# Designing a nanobody against a bacterial DUF2442 protein

The surface this nanobody covers on its target, a bacterial DUF2442 domain-containing protein, combines hydrophobic strands, a tryptophan-bearing loop and several acidic side chains. All structures and outcomes here are model predictions, so experiments might show different effects on binding.

Target: MSTLAAKVMEPLVSATYAYFVNQILYVSLSDGREISVPINKIPWLHWLATATPAQRQNWSLEPNGFAIYWEDLDDGI

Starting nanobody: QVQLQESGGGLVQAGGSLRLSCTTSGLTSSLHKYSWFRQAPGEEREFVGAIKRLGGSTDYADSVKGRFTISRDNAKNTFYLQMNSLKTEDTAVYYCAARGRFFDILNPEKAYWGQGTQVTVSS

Modelled complex:
């Protein structure tokens, strides 16, 4: 197998699920980790930190699994 | 790969106006969101505003809405912060920044930053 096959054999980490507890976004990863993101302390995430609960809940995983998209906010992670 | 450089900072009296520029160079085709942040002494860096590459939509911190405007000149690879009705509370080092399509929470260093320009608003 070529270089492509070697890349396929290496684990790629993608998001599998997300949820909020207060101002913390939790993201589940395909390698079993869960990361916590304090959205109120990351200036790049102002758009998410100021969103309503309904807007925050309207997320989807992009088909490649490398991004979480918030449709009402037209932005992602 | 991408370099950002601010210009236009300085001293201005309250009520005055100032326009900051941020020139981008390098592999700029990967950039999708152009932002301004600021940091006053003893404070954490805070979001000021942003403009998206596609569609030109803007977002602003509440503290600057109606007074500050972000714009882009794609031909010059430059984006701007027009600051009007300046207040002493606007005194800070202002940073331009740019990133790809989404903020990468696993690799936050992929966002690109300028070195900062001082804005001082005197009463």
């Amino acid at each position: 197998m070529s270089t492509l096959a070697a890349k396929v054999m290496e684990p790629l980490v993608s998001a599998t699920y997300a949820y909020f507890v207060n101002q913390i976004l939790y993201v589940s990863l395909s390698d079993g980790r869960e990361i916590s993101v304090p959205i109120n302390k990351i200036p790049w995430l102002h758009w998410l930190a100021t969103a309503t609960p309904a807007q925050r809940q309207n997320w989807s995983l992009e088909p490649n699994g490398f991004a979480i998209y918030w449709e009402d906010l037209d932005d992602g992670i | 790969q991408v370099q950002l450089q601010e210009s236009g900072g300085g001293l201005v009296q309250a009520g005055g106006s100032l326009r900051l520029s941020c020139t981008t160079s390098g592999l700029t085709s990967s950039l999708h969101k152009y932002s301004w942040f600021r940091q006053a002494p003893g404070e954490e860096r805070e979001f000021v505003g942003a403009i998206k590459r596609l569609g030109g939509s803007t977002d602003y911190a509440d503290s600057v809405k109606g007074r500050f405007t972000i714009s882009r000149d794609n031909a010059k690879n430059t984006f701007y912060l027009q600051m009007n009705s300046l207040k002493t509370e606007d005194t800070a080092v202002y940073y331009c920044a740019a990133r790809g399509r989404f903020f990468d929470i696993l690799n936050p260093e992929k966002a690109y930053w300028g070195q900062g320009t001082q804005v001082t608003v005197s009463s």

Numbering runs sequentially along each chain, without an antibody scheme. Every edit is in the binder, and each design is made from and compared with the running best.

## 1. R99E

Problem: What does reversing a CDR3 charge with R99E do?

Solution: Predicted affinity decreases sharply. R99 lies against target W44, whereas the variant cannot be placed reliably. Glutamate may cover the ring less well and be repelled by nearby target D75.

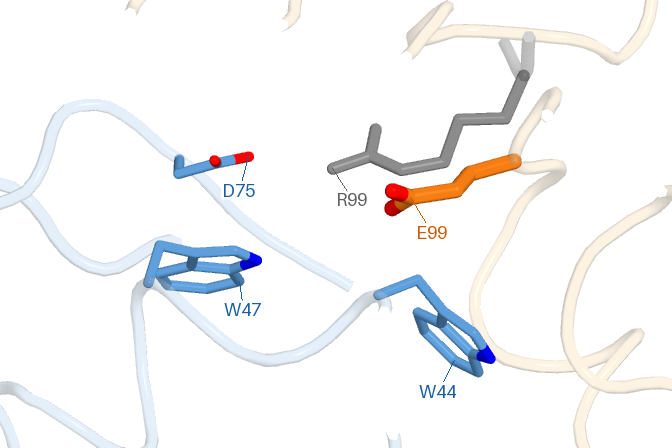
R99E near target W44, W47 and D75, with the old side chain gray, the new one orange and target residues blue. Only one of the repeated predictions is pictured each time, with dashes for its possible hydrogen bonds; the description keeps to bonds found in a majority of the models.

## 2. A97P

Problem: How does A97P fare at the base of CDR3?

Solution: It ranks far worse. A97 touches target W44, and with proline the binding position becomes uncertain. Proline's constrained backbone may distort the start of the loop.

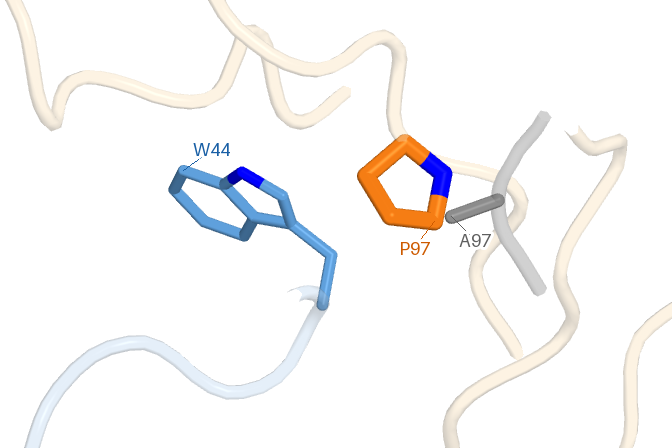
A97P beside target W44.

## 3. F102P

Problem: What about proline further along CDR3, with F102P?

Solution: The rank is about the same, and the start remains the running best. F102 contacts target A67, Y69, D75, G76 and I77; proline has no stable partner, and binder F103 loses contacts too. New hydrogen bonds from binder H32 and R99 to the target backbone may compensate.

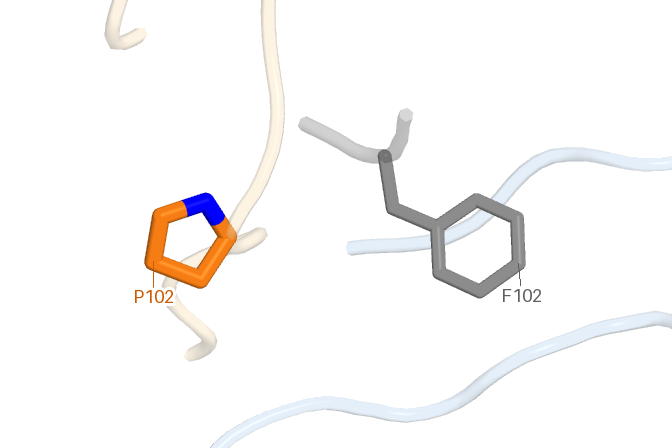
F102P, with the old binder overlaid on the new pose and no target residue close enough to draw.

## 4. I105T

Problem: How does the smaller, polar side chain of I105T do in CDR3?

Solution: Predicted affinity falls steeply. I105 nestles among target V27, I35, V37 and I77, while the variant finds no convincing placement. Threonine probably underfills this oily patch and brings a hydroxyl with no partner.

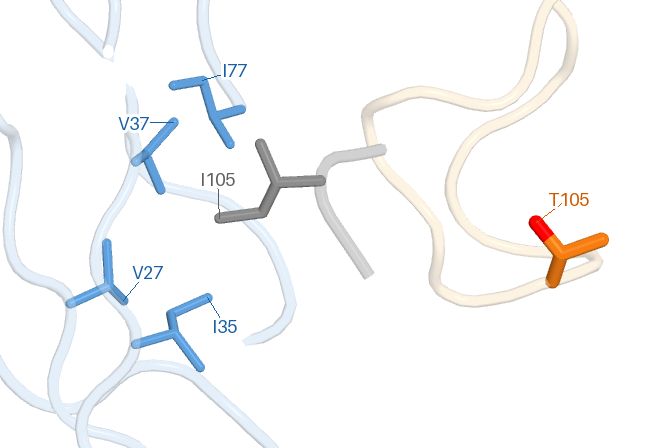
I105T overlaid on the earlier pose, among target V27, I35, V37 and I77.

## 5. F103Y

Problem: What follows from adding a hydroxyl in CDR3 with F103Y?

Solution: Predicted affinity increases, and F103Y is carried forward in the running best. Both rings rest against target I42, W44 and L45. The hydrophobic fit is preserved, but these contacts do not explain the gain.

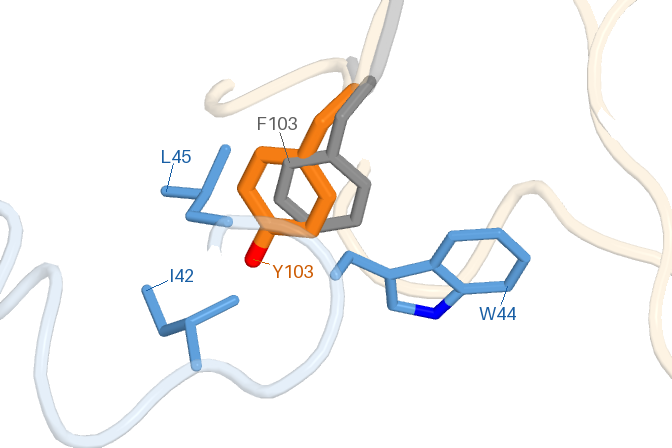
F103Y against target I42, W44 and L45.

## 6. K52R

Problem: Does swapping basic residues in CDR2 with K52R matter?

Solution: The design ranks worse. Arginine keeps lysine's salt bridge and backbone hydrogen bond to target D74, and both it and binder R99 gain bridges to target D75. The extra pairing leaves the decline unexplained.

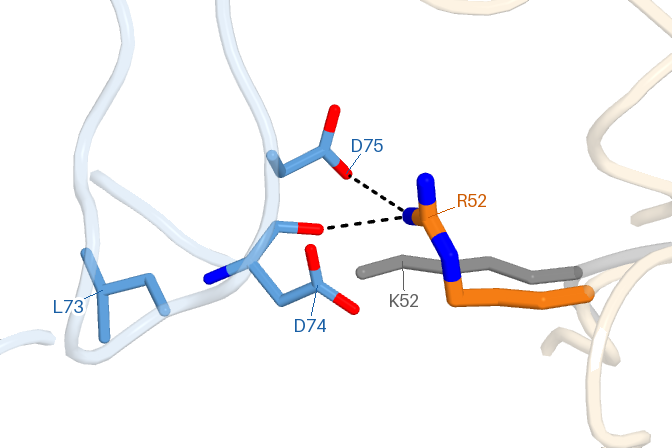
K52R near target L73, D74 and D75.

## 7. D59E+A98L

Problem: What happens when D59E+A98L enlarges side chains in CDR2 and CDR3?

Solution: There is a large decrease in predicted affinity. In the running best, D59 hydrogen-bonds to target H46 and the W47 backbone, and A98 grazes target W44. The variant's placement is unreliable. Crowding is plausible, but neither edit can be singled out.

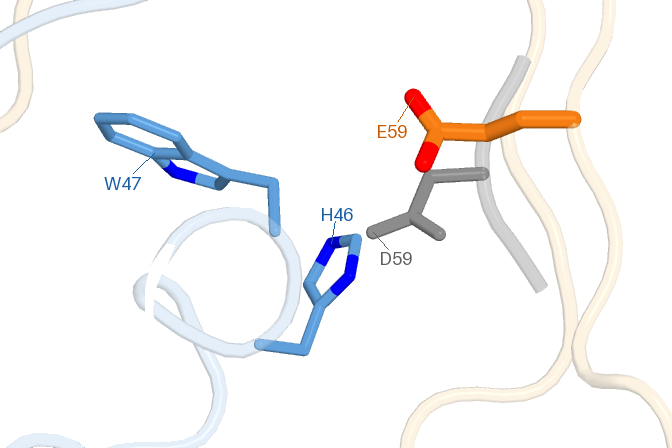
D59E near target H46 and W47.

## 8. Y103E

Problem: How does an acid in CDR3, Y103E, compare?

Solution: It ranks far worse. Glutamate leaves tyrosine's site on target I42, W44 and L45 and touches target I77 instead, while binder D59 loses its hold on target W47. A charge probably suits the vacated hydrophobic site poorly.

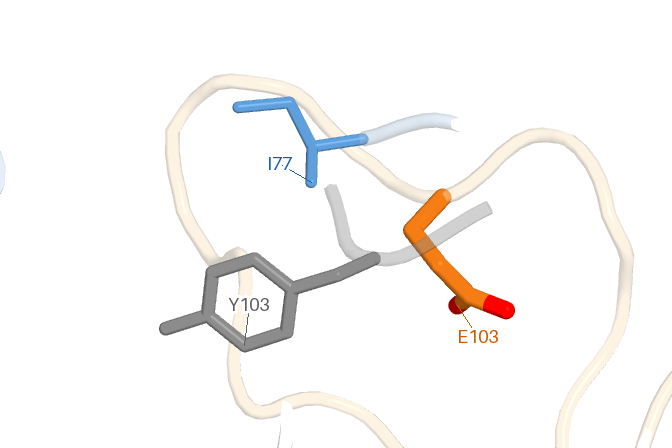
Y103E near target I77, with the old binder overlaid on the new pose.

## 9. R99Q+R101K

Problem: What comes of replacing two CDR3 arginines through R99Q+R101K?

Solution: Predicted affinity drops greatly. Q99 still touches target W44, but position 101 trades its salt bridge with target E62 for one with D74, also contacting Y69 and G76. Binder S35 and D59 lose contacts. The loop may sit less favorably, though the edits' effects cannot be separated.

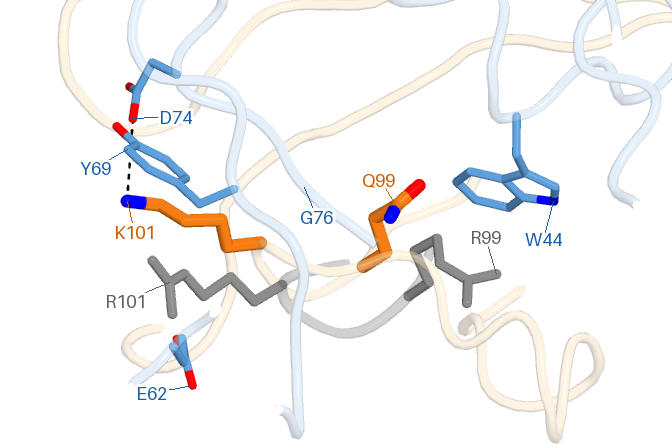
R99Q+R101K with target W44, E62, Y69, D74 and G76.

## 10. K52H

Problem: What does an imidazole ring in CDR2, K52H, do?

Solution: Predicted affinity decreases. Lysine's bonds to target D74 disappear, and histidine makes no lasting contact, probably because it is shorter and mostly neutral. Binder R99 gains a bridge to target D75, evidently without making up the loss.

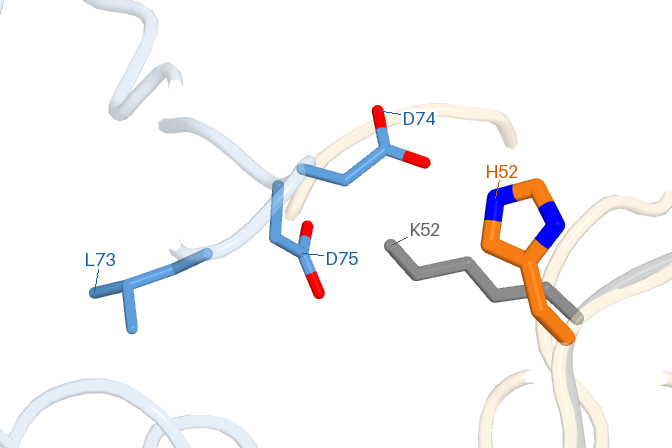
K52H near target L73, D74 and D75.

## 11. K52R+D59R

Problem: How does CDR2 fare with K52R+D59R?

Solution: This design ranks better, and both edits join F103Y in the running best. R52 keeps only the backbone hydrogen bond to target D74. R59 gives up aspartate's hydrogen bonds and just brushes target W47. Binder F37 now reaches target H46, binder W113 reaches P43, and binder R99 bridges to D75.

Since K52R alone ranks worse, D59R makes the difference in this pairing, perhaps by making the binder more positive opposite an acidic surface. It is untested alone.

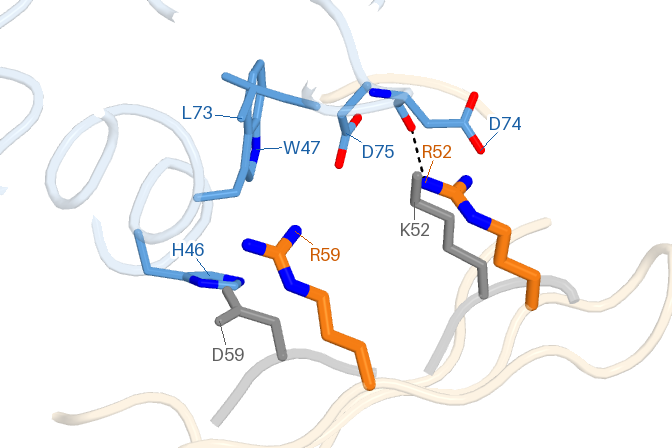
K52R+D59R with target H46, W47, L73, D74 and D75.

## 12. Y103M

Problem: What is the effect of a flexible hydrophobic chain in CDR3, Y103M?

Solution: The rank is far worse. Tyrosine lies on target I42, W44 and L45, but with methionine no dependable complex emerges. This suggests that the site needs a broad, flat ring as well as hydrophobicity.

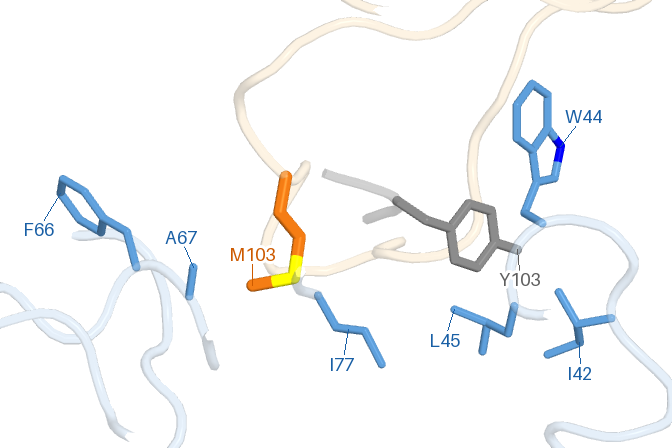
Y103M overlaid on the earlier pose, near target I42, W44 and L45.

## 13. K33G

Problem: What does removing a CDR1 side chain with K33G do?

Solution: Predicted affinity decreases by a wide margin. K33's salt bridge to target D75 vanishes, as do the contacts of binder F37 with target H46 and binder W113 with P43. The lysine may anchor the binder's orientation, and glycine may also loosen the loop.

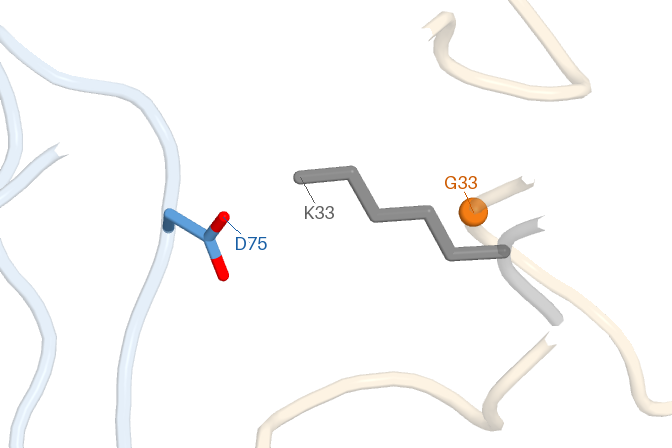
K33G beside target D75.

## 14. R99K

Problem: How does R99K, which keeps the CDR3 charge, turn out?

Solution: It ranks far worse. Lysine still touches target W44 but loses the bridge to D75, and the binder shifts, shedding contacts with target I35, P43 and H46. Together with R99E, this suggests that arginine's reach and flat, positive tip both matter.

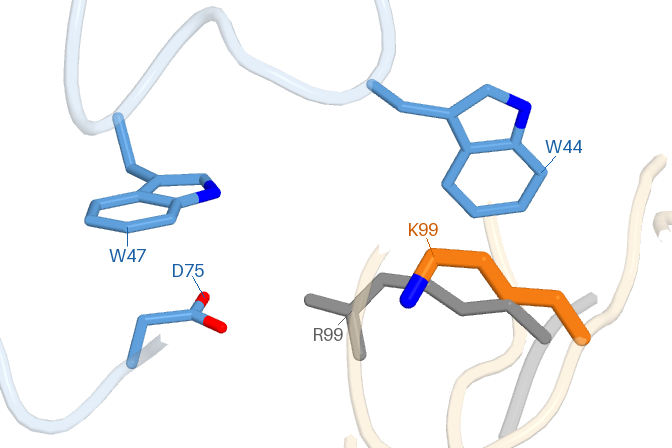
R99K near target W44, W47 and D75.

## 15. L106W

Problem: What does extra bulk in CDR3 from L106W do?

Solution: Predicted affinity goes down. Tryptophan keeps leucine's contact with target L29 and adds I35, but binder I105 loses target I35 and V37. The large ring seems to displace its neighbor.

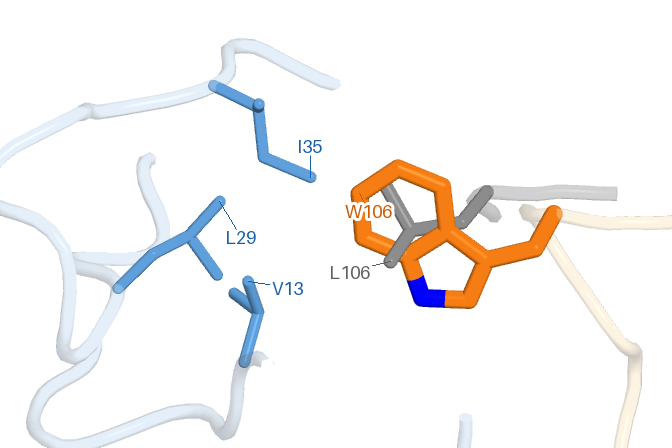
L106W near target V13, L29 and I35.

## 16. R59M+Y103V

Problem: How does R59M+Y103V, spanning CDR2 and CDR3, compare?

Solution: It ranks far worse. R59 skims target W47 and Y103 covers target I42, W44 and L45, whereas the variant has no trustworthy placement. Losing the ring fits the other results at 103, but losing the charge may contribute too.

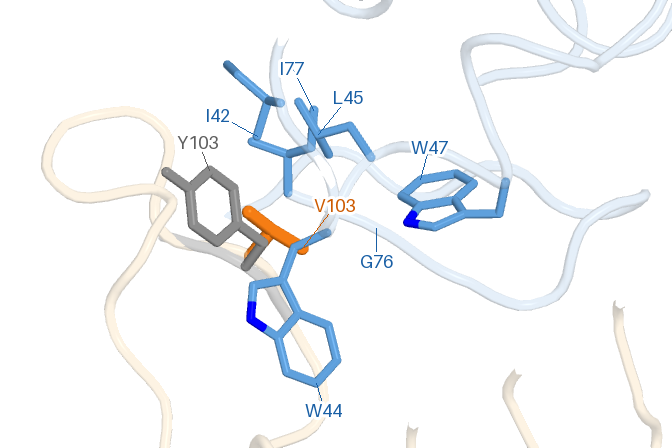
Y103V near target I42, W44, L45 and I77.

## What this target wants

The overall best is design 11, carrying K52R+D59R+F103Y. It ranks far better than the start, with moderate confidence in its predicted interface.

Final nanobody: QVQLQESGGGLVQAGGSLRLSCTTSGLTSSLHKYSWFRQAPGEEREFVGAIRRLGGSTRYADSVKGRFTISRDNAKNTFYLQMNSLKTEDTAVYYCAARGRFYDILNPEKAYWGQGTQVTVSS

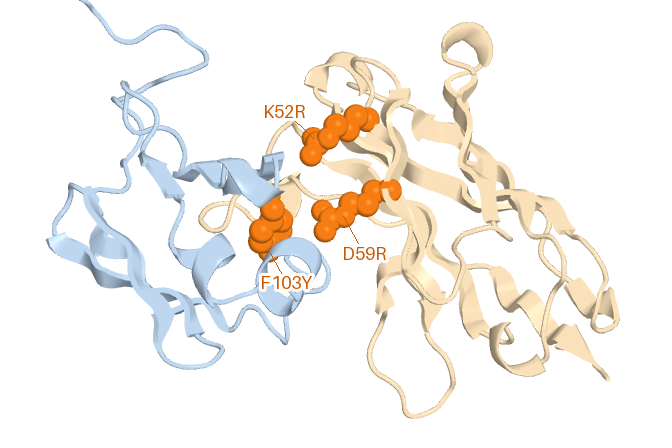
The whole final complex, with the target pale blue, the binder pale orange and side chains that differ from the start as orange spheres.

The predictions favor hydrophobic cover around target W44, supplied by binder F37, A97, R99, A111, W113 and an aromatic ring at 103, preferably tyrosine. On the target's hydrophobic strands, they favor isoleucine at binder 105 and leucine at 106. Binder F102 makes broad contact, yet proline there ranks similarly.

Facing target D75, the predictions favor binder K33 and R99. Arginine at 52 is favored only together with arginine at 59.

They disfavor proline at 97, acids at 99 or 103, lysine at 99, methionine at 103, threonine at 105, tryptophan at 106, histidine at 52 and glycine at 33. Added contacts alone are a poor guide to predicted affinity on this surface.